# A minibinder for a phage gp6-like connector protein

The starting design is a 90-residue helical minibinder that rests helices 1 and 3 against its target, a phage gp6-like head-tail connector protein from Clostridium.

Target sequence: MTTTVPEGILEMIKAYLHITWEDANTELNLIDAIESSVAYLQGIAGVSAIDFEVNRLARDLLKDRCRYINSQALEVFEKNFASELMSLHIQSLVDSQPDVVEV

Starting design: STLKFELEMMDTLRDLAIELVKANVSEDDILKIVMKKMEELQEEEIEKMKKNGYSEEEIEEFKEMLKKNRKAQEDNIDYFTKVLVRRKNQ

Backbone model:
């Protein structure tokens, strides 16, 4: 399995989850959680790529989804973050469909 | 899931708001029309759940999630309507 997670994102998630030991299995599991969450959030937003360095809403959702995976609580993530996920979806809908006015 | 329905509903409401902006409907009237459509879509989804054999408990859970999310729904409608109106005026 190839990893596509930028090092800056991995370190941010490690800090957020208070992961201070460096163990290959822990890191592989975290990379998998990050990749899964990036794909999930890009699906919510309806875009091929999110810039998590500039999109704070998406970045906070990435952190929290990884936290829920790490705590074996993923099944309730959508219920608890429905409001934020709707906002991410709407933010992307508005930005990606600019031809409102001149038809 | 409730989220899937809500995202699809927002797509429909955005498309409606786009049409109303193109027709030069005022921002206040767009908000009223879109809010009414939201309530209609939610009622239609509940009726679909009944026809598809969802239990009364499942339907009540769906209604409670819609109620929980109502402010976020309203805030998002305000947001995209405002953006769409501003784009027309630019």
């Amino acid at each position: 399995m190839t990893t596509t997670v930028p090092e800056g994102i991995l370190e941010m998630i490690k800090a957020y989850l208070h992961i201070t030991w460096e163990d290959a299995n822990t890191e592989l599991n975290l990379i998998d959680a990050i990749e899964s969450s990036v794909a999930y959030l890009q699906g919510i937003a309806g875009v091929s790529a999110i810039d998590f360095e500039v999109n704070r809403l998406a970045r906070d959702l990435l952190k929290d989804r990884c936290r829920y995976i790490n705590s074996q609580a993923l099944e309730v993530f959508e219920k608890n973050f429905a409001s934020e996920l709707m906002s991410l979806h709407i933010q992307s809908l508005v930005d990606s469909q600019p031809d409102v006015v001149e038809v | 899931s409730t989220l899937k329905f809500e995202l699809e509903m927002m797509d429909t409401l955005r498309d409606l708001a786009i049409e109303l902006v193109k027709a030069n409907v005022s921002e206040d009237d767009i908000l009223k029309i879109v809010m009414k459509k939201m309530e209609e879509l939610q009622e239609e989804e509940i009726e679909k759940m009944k026809k598809n054999g969802y239990s009364e408990e499942e339907i009540e859970e769906f209604k409670e999630m819609l109620k929980k999310n109502r402010k976020a729904q309203e805030d998002n409608i305000d947001y995209f309507t405002k953006v769409l109106v501003r784009r027309k005026n630019q």

The binder covers the target's helical stretch from E78 to V94 and reaches the tail beyond. All structures and outcomes here are model predictions, untested by experiment. Each mutant carries one or more swaps in the binder and is compared with the incumbent, the best design so far.

## Around the start of helix 1

Q: What do L3→H, E6→W and Y79→M do together? L3 touches target E78 and L85, E6 touches M86, and Y79 touches I90 and V94.

A: Predicted binding is greatly reduced, and no reliable pose emerges. A polar ring at position 3 may suit target L85 poorly, but any of the swaps could be responsible.

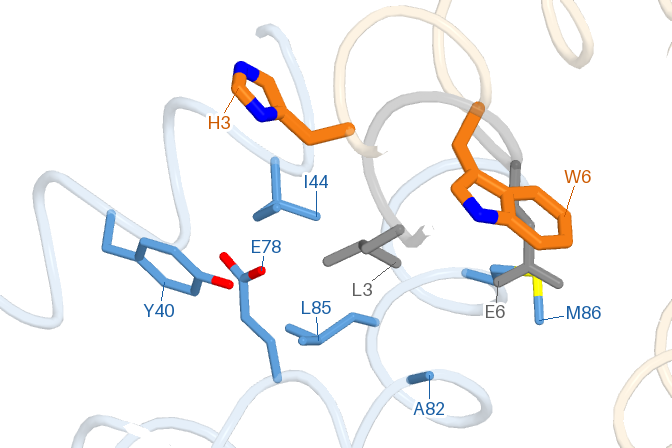
L3→H and E6→W near target E78, L85 and M86, overlaid on the incumbent's pose, with old side chains gray, new ones orange and target residues blue. Only one of the repeated predictions is pictured each time, with dashes for its possible hydrogen bonds; the text counts only contacts that most of the models share.

Q: What about L3→I alone, beside target E78 and L85?

A: The swap is predicted to be harmless, and the incumbent stays. Isoleucine keeps both contacts and adds target A82, while binder L7 reaches target I44. Similar size and hydrophobicity probably explain the tie.

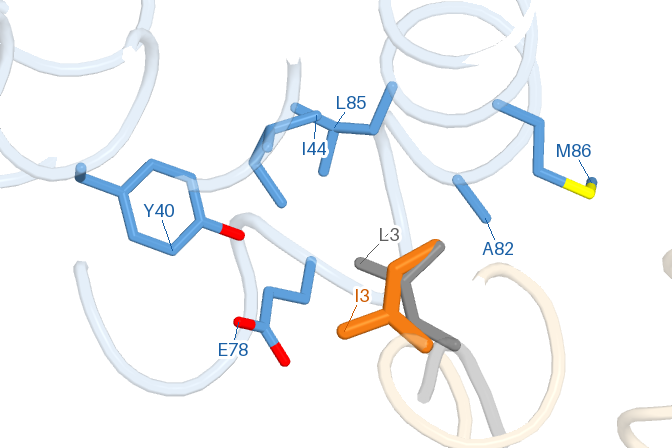
L3→I among target E78, A82 and L85.

## Along helices 1 and 3

Q: Binder R14 lies against target L93. What follows from R14→F?

A: This mutant is expected to be a much stronger binder and becomes the incumbent. F14 touches target L93, V94 and Q97, although binder K68 loses its hydrogen bond to the target K79 backbone. An aromatic ring plausibly covers this largely nonpolar patch better than a flexible, charged chain.

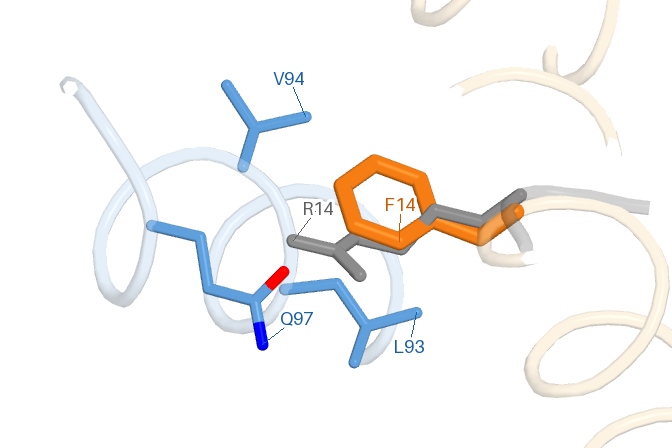
R14→F beside target L93, V94 and Q97.

Q: With F14 in place, how does L3→I fare against target E78 and L85?

A: Predicted binding is again unchanged, so leucine stays. I3 trades target L85 for A82, binder L7 reaches target I44, and the K68 hydrogen bond returns. The site seems to accommodate either shape.

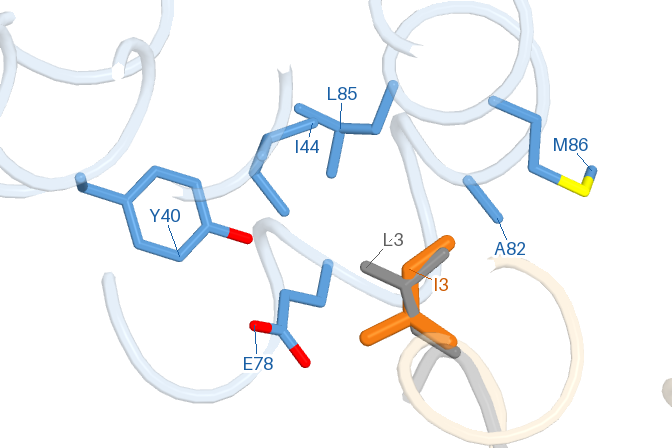
L3→I near target E78, A82 and L85.

Q: Binder M65 rests on target K79. What does M65→Q do?

A: It is predicted to strengthen binding and is carried forward. Q65 only grazes K79, while binder S1 gains a hydrogen bond to target E78. A polar amide may suit this charged edge better, though the contacts offer no clear explanation.

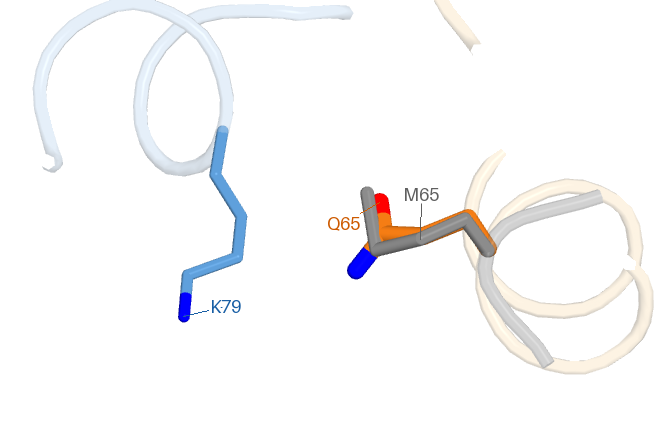
M65→Q beside target K79.

Q: How do L3→V, L7→D and F80→W combine? L3 touches target E78, A82 and L85, L7 touches M86 and H89, and F80 touches I90.

A: The set is predicted to be very harmful, leaving no dependable pose. Burying aspartate's charge against target M86 could be costly, as could crowding I90 with tryptophan.

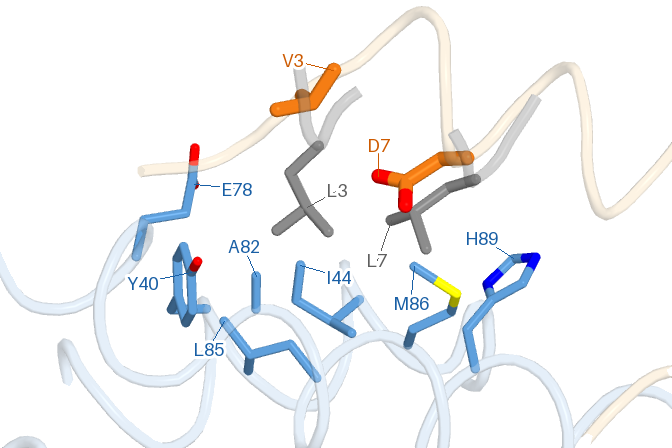
L3→V and L7→D near target L85, M86 and H89, overlaid on the incumbent's pose.

Q: What comes of E6→F, K48→N and N76→L? E6 touches target M86, N76 touches I90, and K48, on helix 2, has no lasting target contact.

A: Predicted binding is improved, and all three enter the incumbent. F6 covers target A82 and M86, L76 covers M86, S87 and I90, and N48 stays off the interface. Binder E61 gains a salt bridge to target K79, and K68 and N69 hydrogen-bond to the target backbone, while S1's bond and the L3 and V83 contacts with target A82 and V94 lapse. More nonpolar cover around M86 may help, but no single swap can be credited.

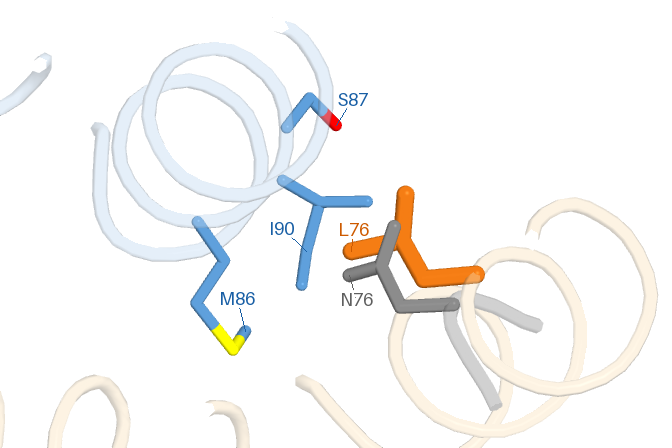
N76→L against target M86, S87 and I90.

Q: What about L3→V, D11→N and L84→A? L3 touches target E78 and L85, D11 hydrogen-bonds to H89, and L84 brushes V100.

A: Together they are predicted to be harmless, and none is kept. V3 adds target A82, N11 preserves the hydrogen bond, and A84 loses contact, while binder F14 slips off target V94. The H89 bond apparently needs no negative charge. Valine's acceptance here also points to L7→D or F80→W as the earlier trouble.

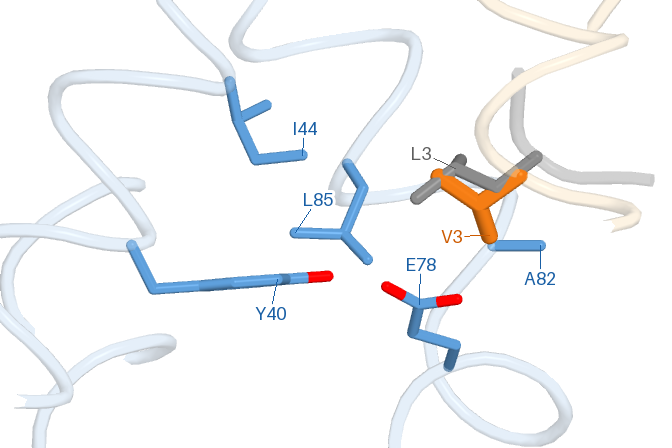
L3→V among target E78, A82 and L85.

## The helix 3 face and the binder's N-terminus

Q: Binder A72 sits against target S83. What happens with A72→S?

A: Predicted binding holds level, and alanine stays. Serine adds a hydrogen bond to S83, which may only repay the bonds to water that it gives up.

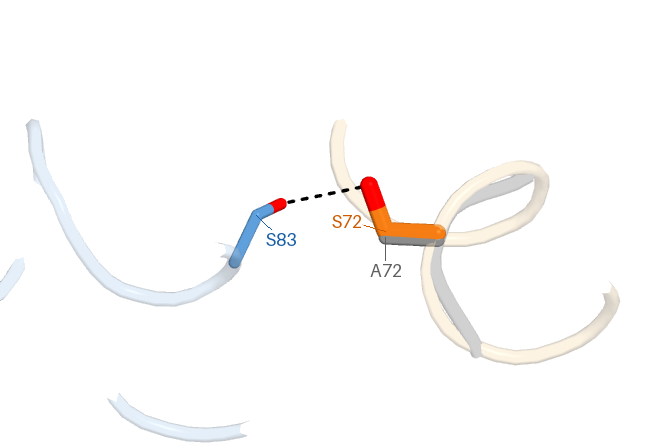
A72→S facing target S83.

Q: How do Y54→A, E61→D and L76→N fare? Y54 is in a loop without steady target contact, E61 pairs with target K79, and L76 touches M86, S87 and I90.

A: The mutant is expected to bind about as well as the incumbent, which remains. A54 stays clear, D61 keeps the salt bridge, and N76 retains I90 and hydrogen-bonds to S87. Polar bonding may offset the packing lost around target M86, so leucine at position 76 looks optional.

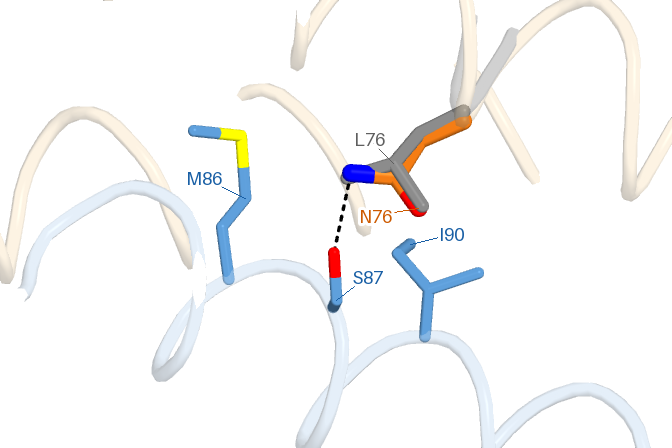
L76→N near target M86, S87 and I90.

Q: Binder S1 only skims target E78. What does S1→N change?

A: Predicted binding is unchanged, so serine stays. Asparagine is just as distant a partner, probably because this chain end is mostly in solvent.

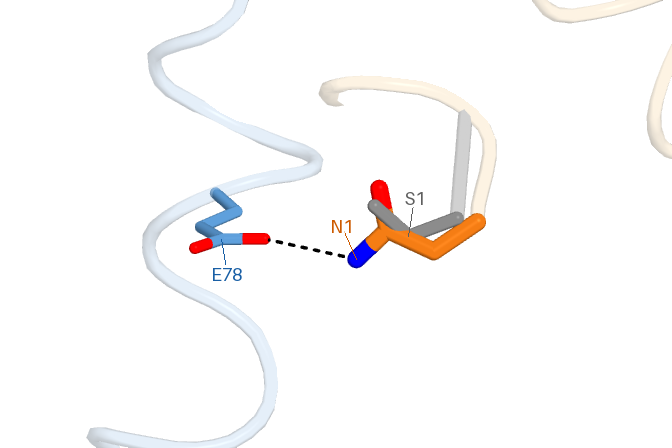
S1→N near target E78.

Q: What does E61→D do alone to the pairing with target K79?

A: It is predicted to be harmless and is not adopted. The salt bridge survives, and binder V83 regains target V94. The flexible lysine can presumably reach either acid.

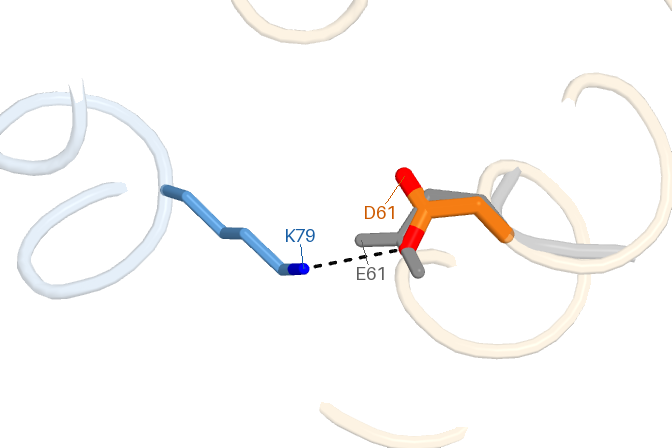
E61→D opposite target K79.

## Around target H89, K79 and L85

Q: What follows from D11→E, E61→Q and Y79→F? D11 hydrogen-bonds to target H89, E61 pairs with K79, and Y79 touches I90.

A: These conservative-looking swaps are predicted to weaken binding sharply, and the pose becomes uncertain. A longer side chain at H89, a lost charge or a missing hydroxyl could each contribute.

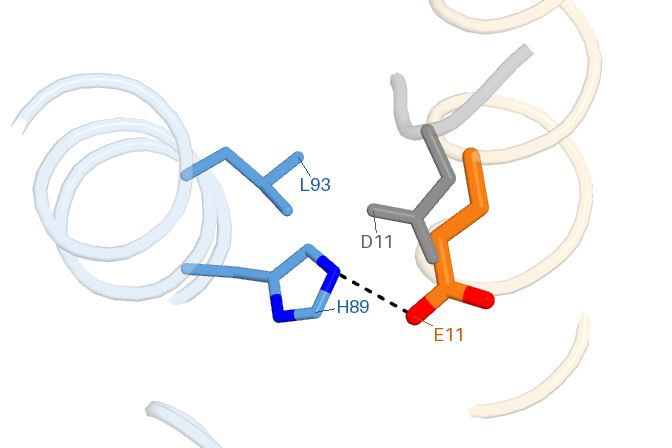
D11→E beside target H89 and L93.

Q: What about L3→R, Q65→R and K68→H? L3 touches target E78 and L85, Q65 touches K79, and K68 hydrogen-bonds to that lysine's backbone.

A: A much weaker binder is expected, with no trustworthy pose. Arginine might fit poorly against target L85 or repel target K79, and histidine might miss the backbone, but these effects cannot be separated.

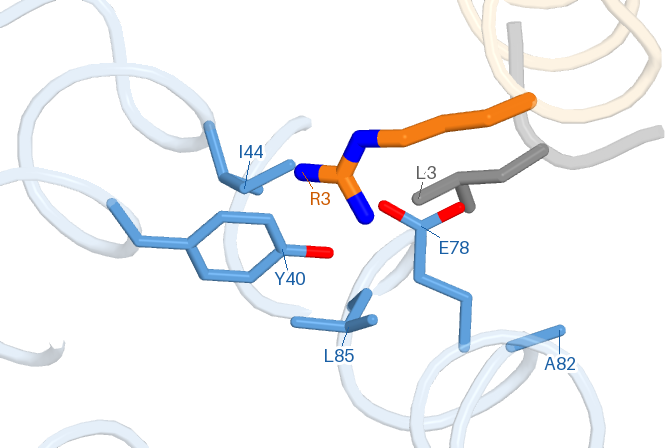
L3→R near target E78, A82 and L85, overlaid on the incumbent's pose.

Q: How does L3→Y fare alone, where leucine meets target E78 and L85?

A: It is predicted to be very harmful, and the model finds no convincing pose. The ring is probably too bulky for a site that accepts leucine, isoleucine and valine.

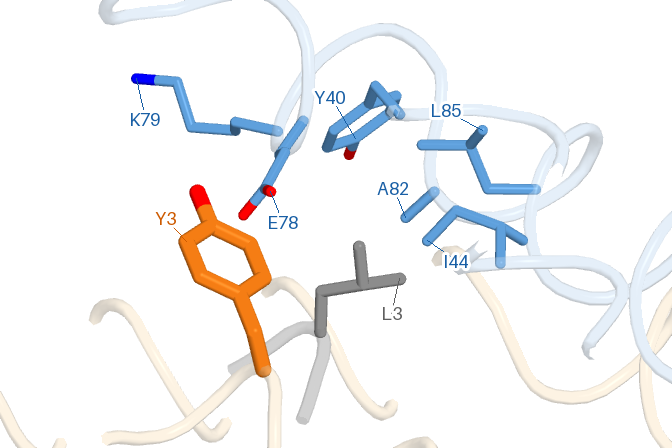
L3→Y near target Y40, E78 and L85, overlaid on the incumbent's pose.

Q: And L3→G, at the same contact with target E78 and L85?

A: Predicted binding falls steeply, again without a settled pose. Glycine presumably leaves the site empty and may loosen the helix.

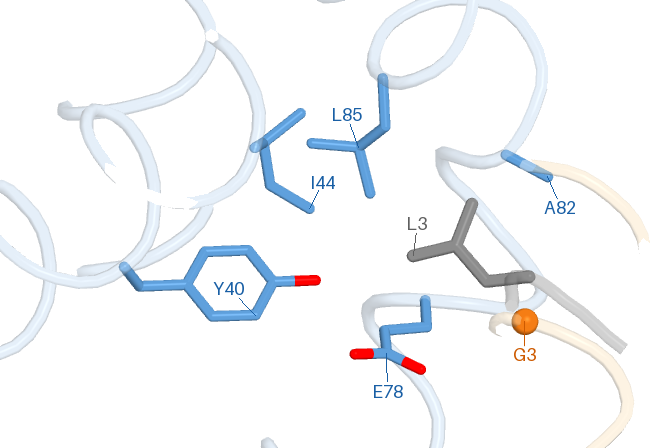
L3→G near target E78, A82 and L85, overlaid on the incumbent's pose.

## The two ends of helix 1

Q: Binder V21 lightly brushes target V100. What does V21→D do?

A: Predicted binding is unchanged, and valine stays. D21 makes no lasting contact, and binder I18 leaves target Q97. This peripheral position probably lets the charge face water.

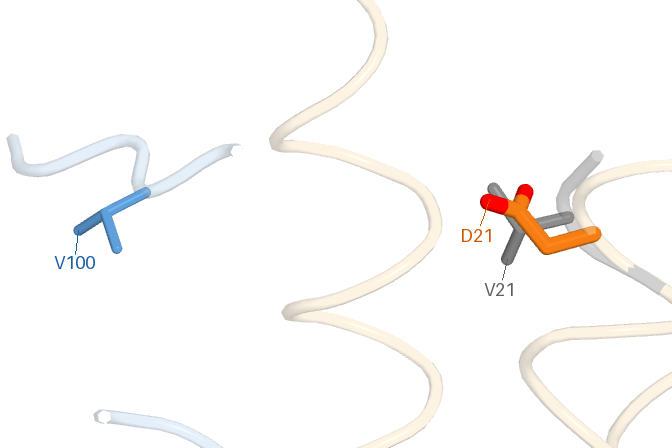
V21→D near target V100.

Q: Binder F6 covers target A82 and M86. What comes of F6→L?

A: The swap is predicted to be harmless, leaving the incumbent in place. L6 keeps M86 and binder L3 takes over A82, suggesting that the ring is dispensable.

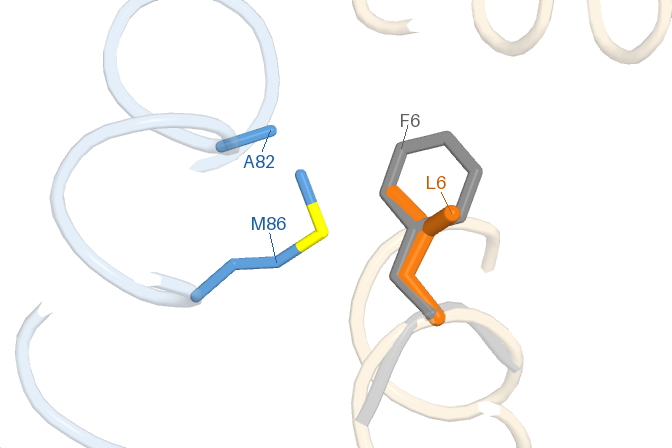
F6→L beside target A82 and M86.

## What this target wants

The best design carries E6→F, R14→F, K48→N, M65→Q and N76→L. Its modelled pose is confident, and it is expected to be a much stronger binder than the start.

Final design: STLKFFLEMMDTLFDLAIELVKANVSEDDILKIVMKKMEELQEEEIENMKKNGYSEEEIEEFKEQLKKNRKAQEDLIDYFTKVLVRRKNQ

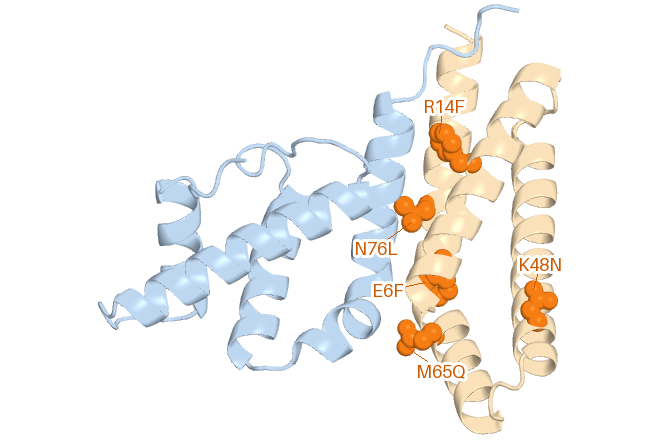
The final complex, with the target pale blue, the binder pale orange and side chains that differ from the start as orange spheres.

The predictions favor nonpolar cover along target L85, M86, I90, L93 and V94. Phenylalanine at binder position 14 gives the clearest single gain. Position 3 needs a medium aliphatic side chain, and position 6 takes phenylalanine or leucine. Binder L7, M10, Y79 and F80 complete this face, with leucine or asparagine at 76.

At the edges, the predictions favor glutamine over methionine at binder position 65. They accept either acid at 61, opposite target K79, aspartate or asparagine at 11, opposite target H89, and alanine or serine at 72. Binder K68, N69 and R87 hydrogen-bond to the target backbone, while positions 1, 21, 54 and 84 appear tolerant.

The clearest things to avoid are tyrosine and glycine at binder position 3. Other suspects, seen only in combinations, include aspartate at 7, tryptophan at 6 or 80, glutamate at 11 and arginine near target K79.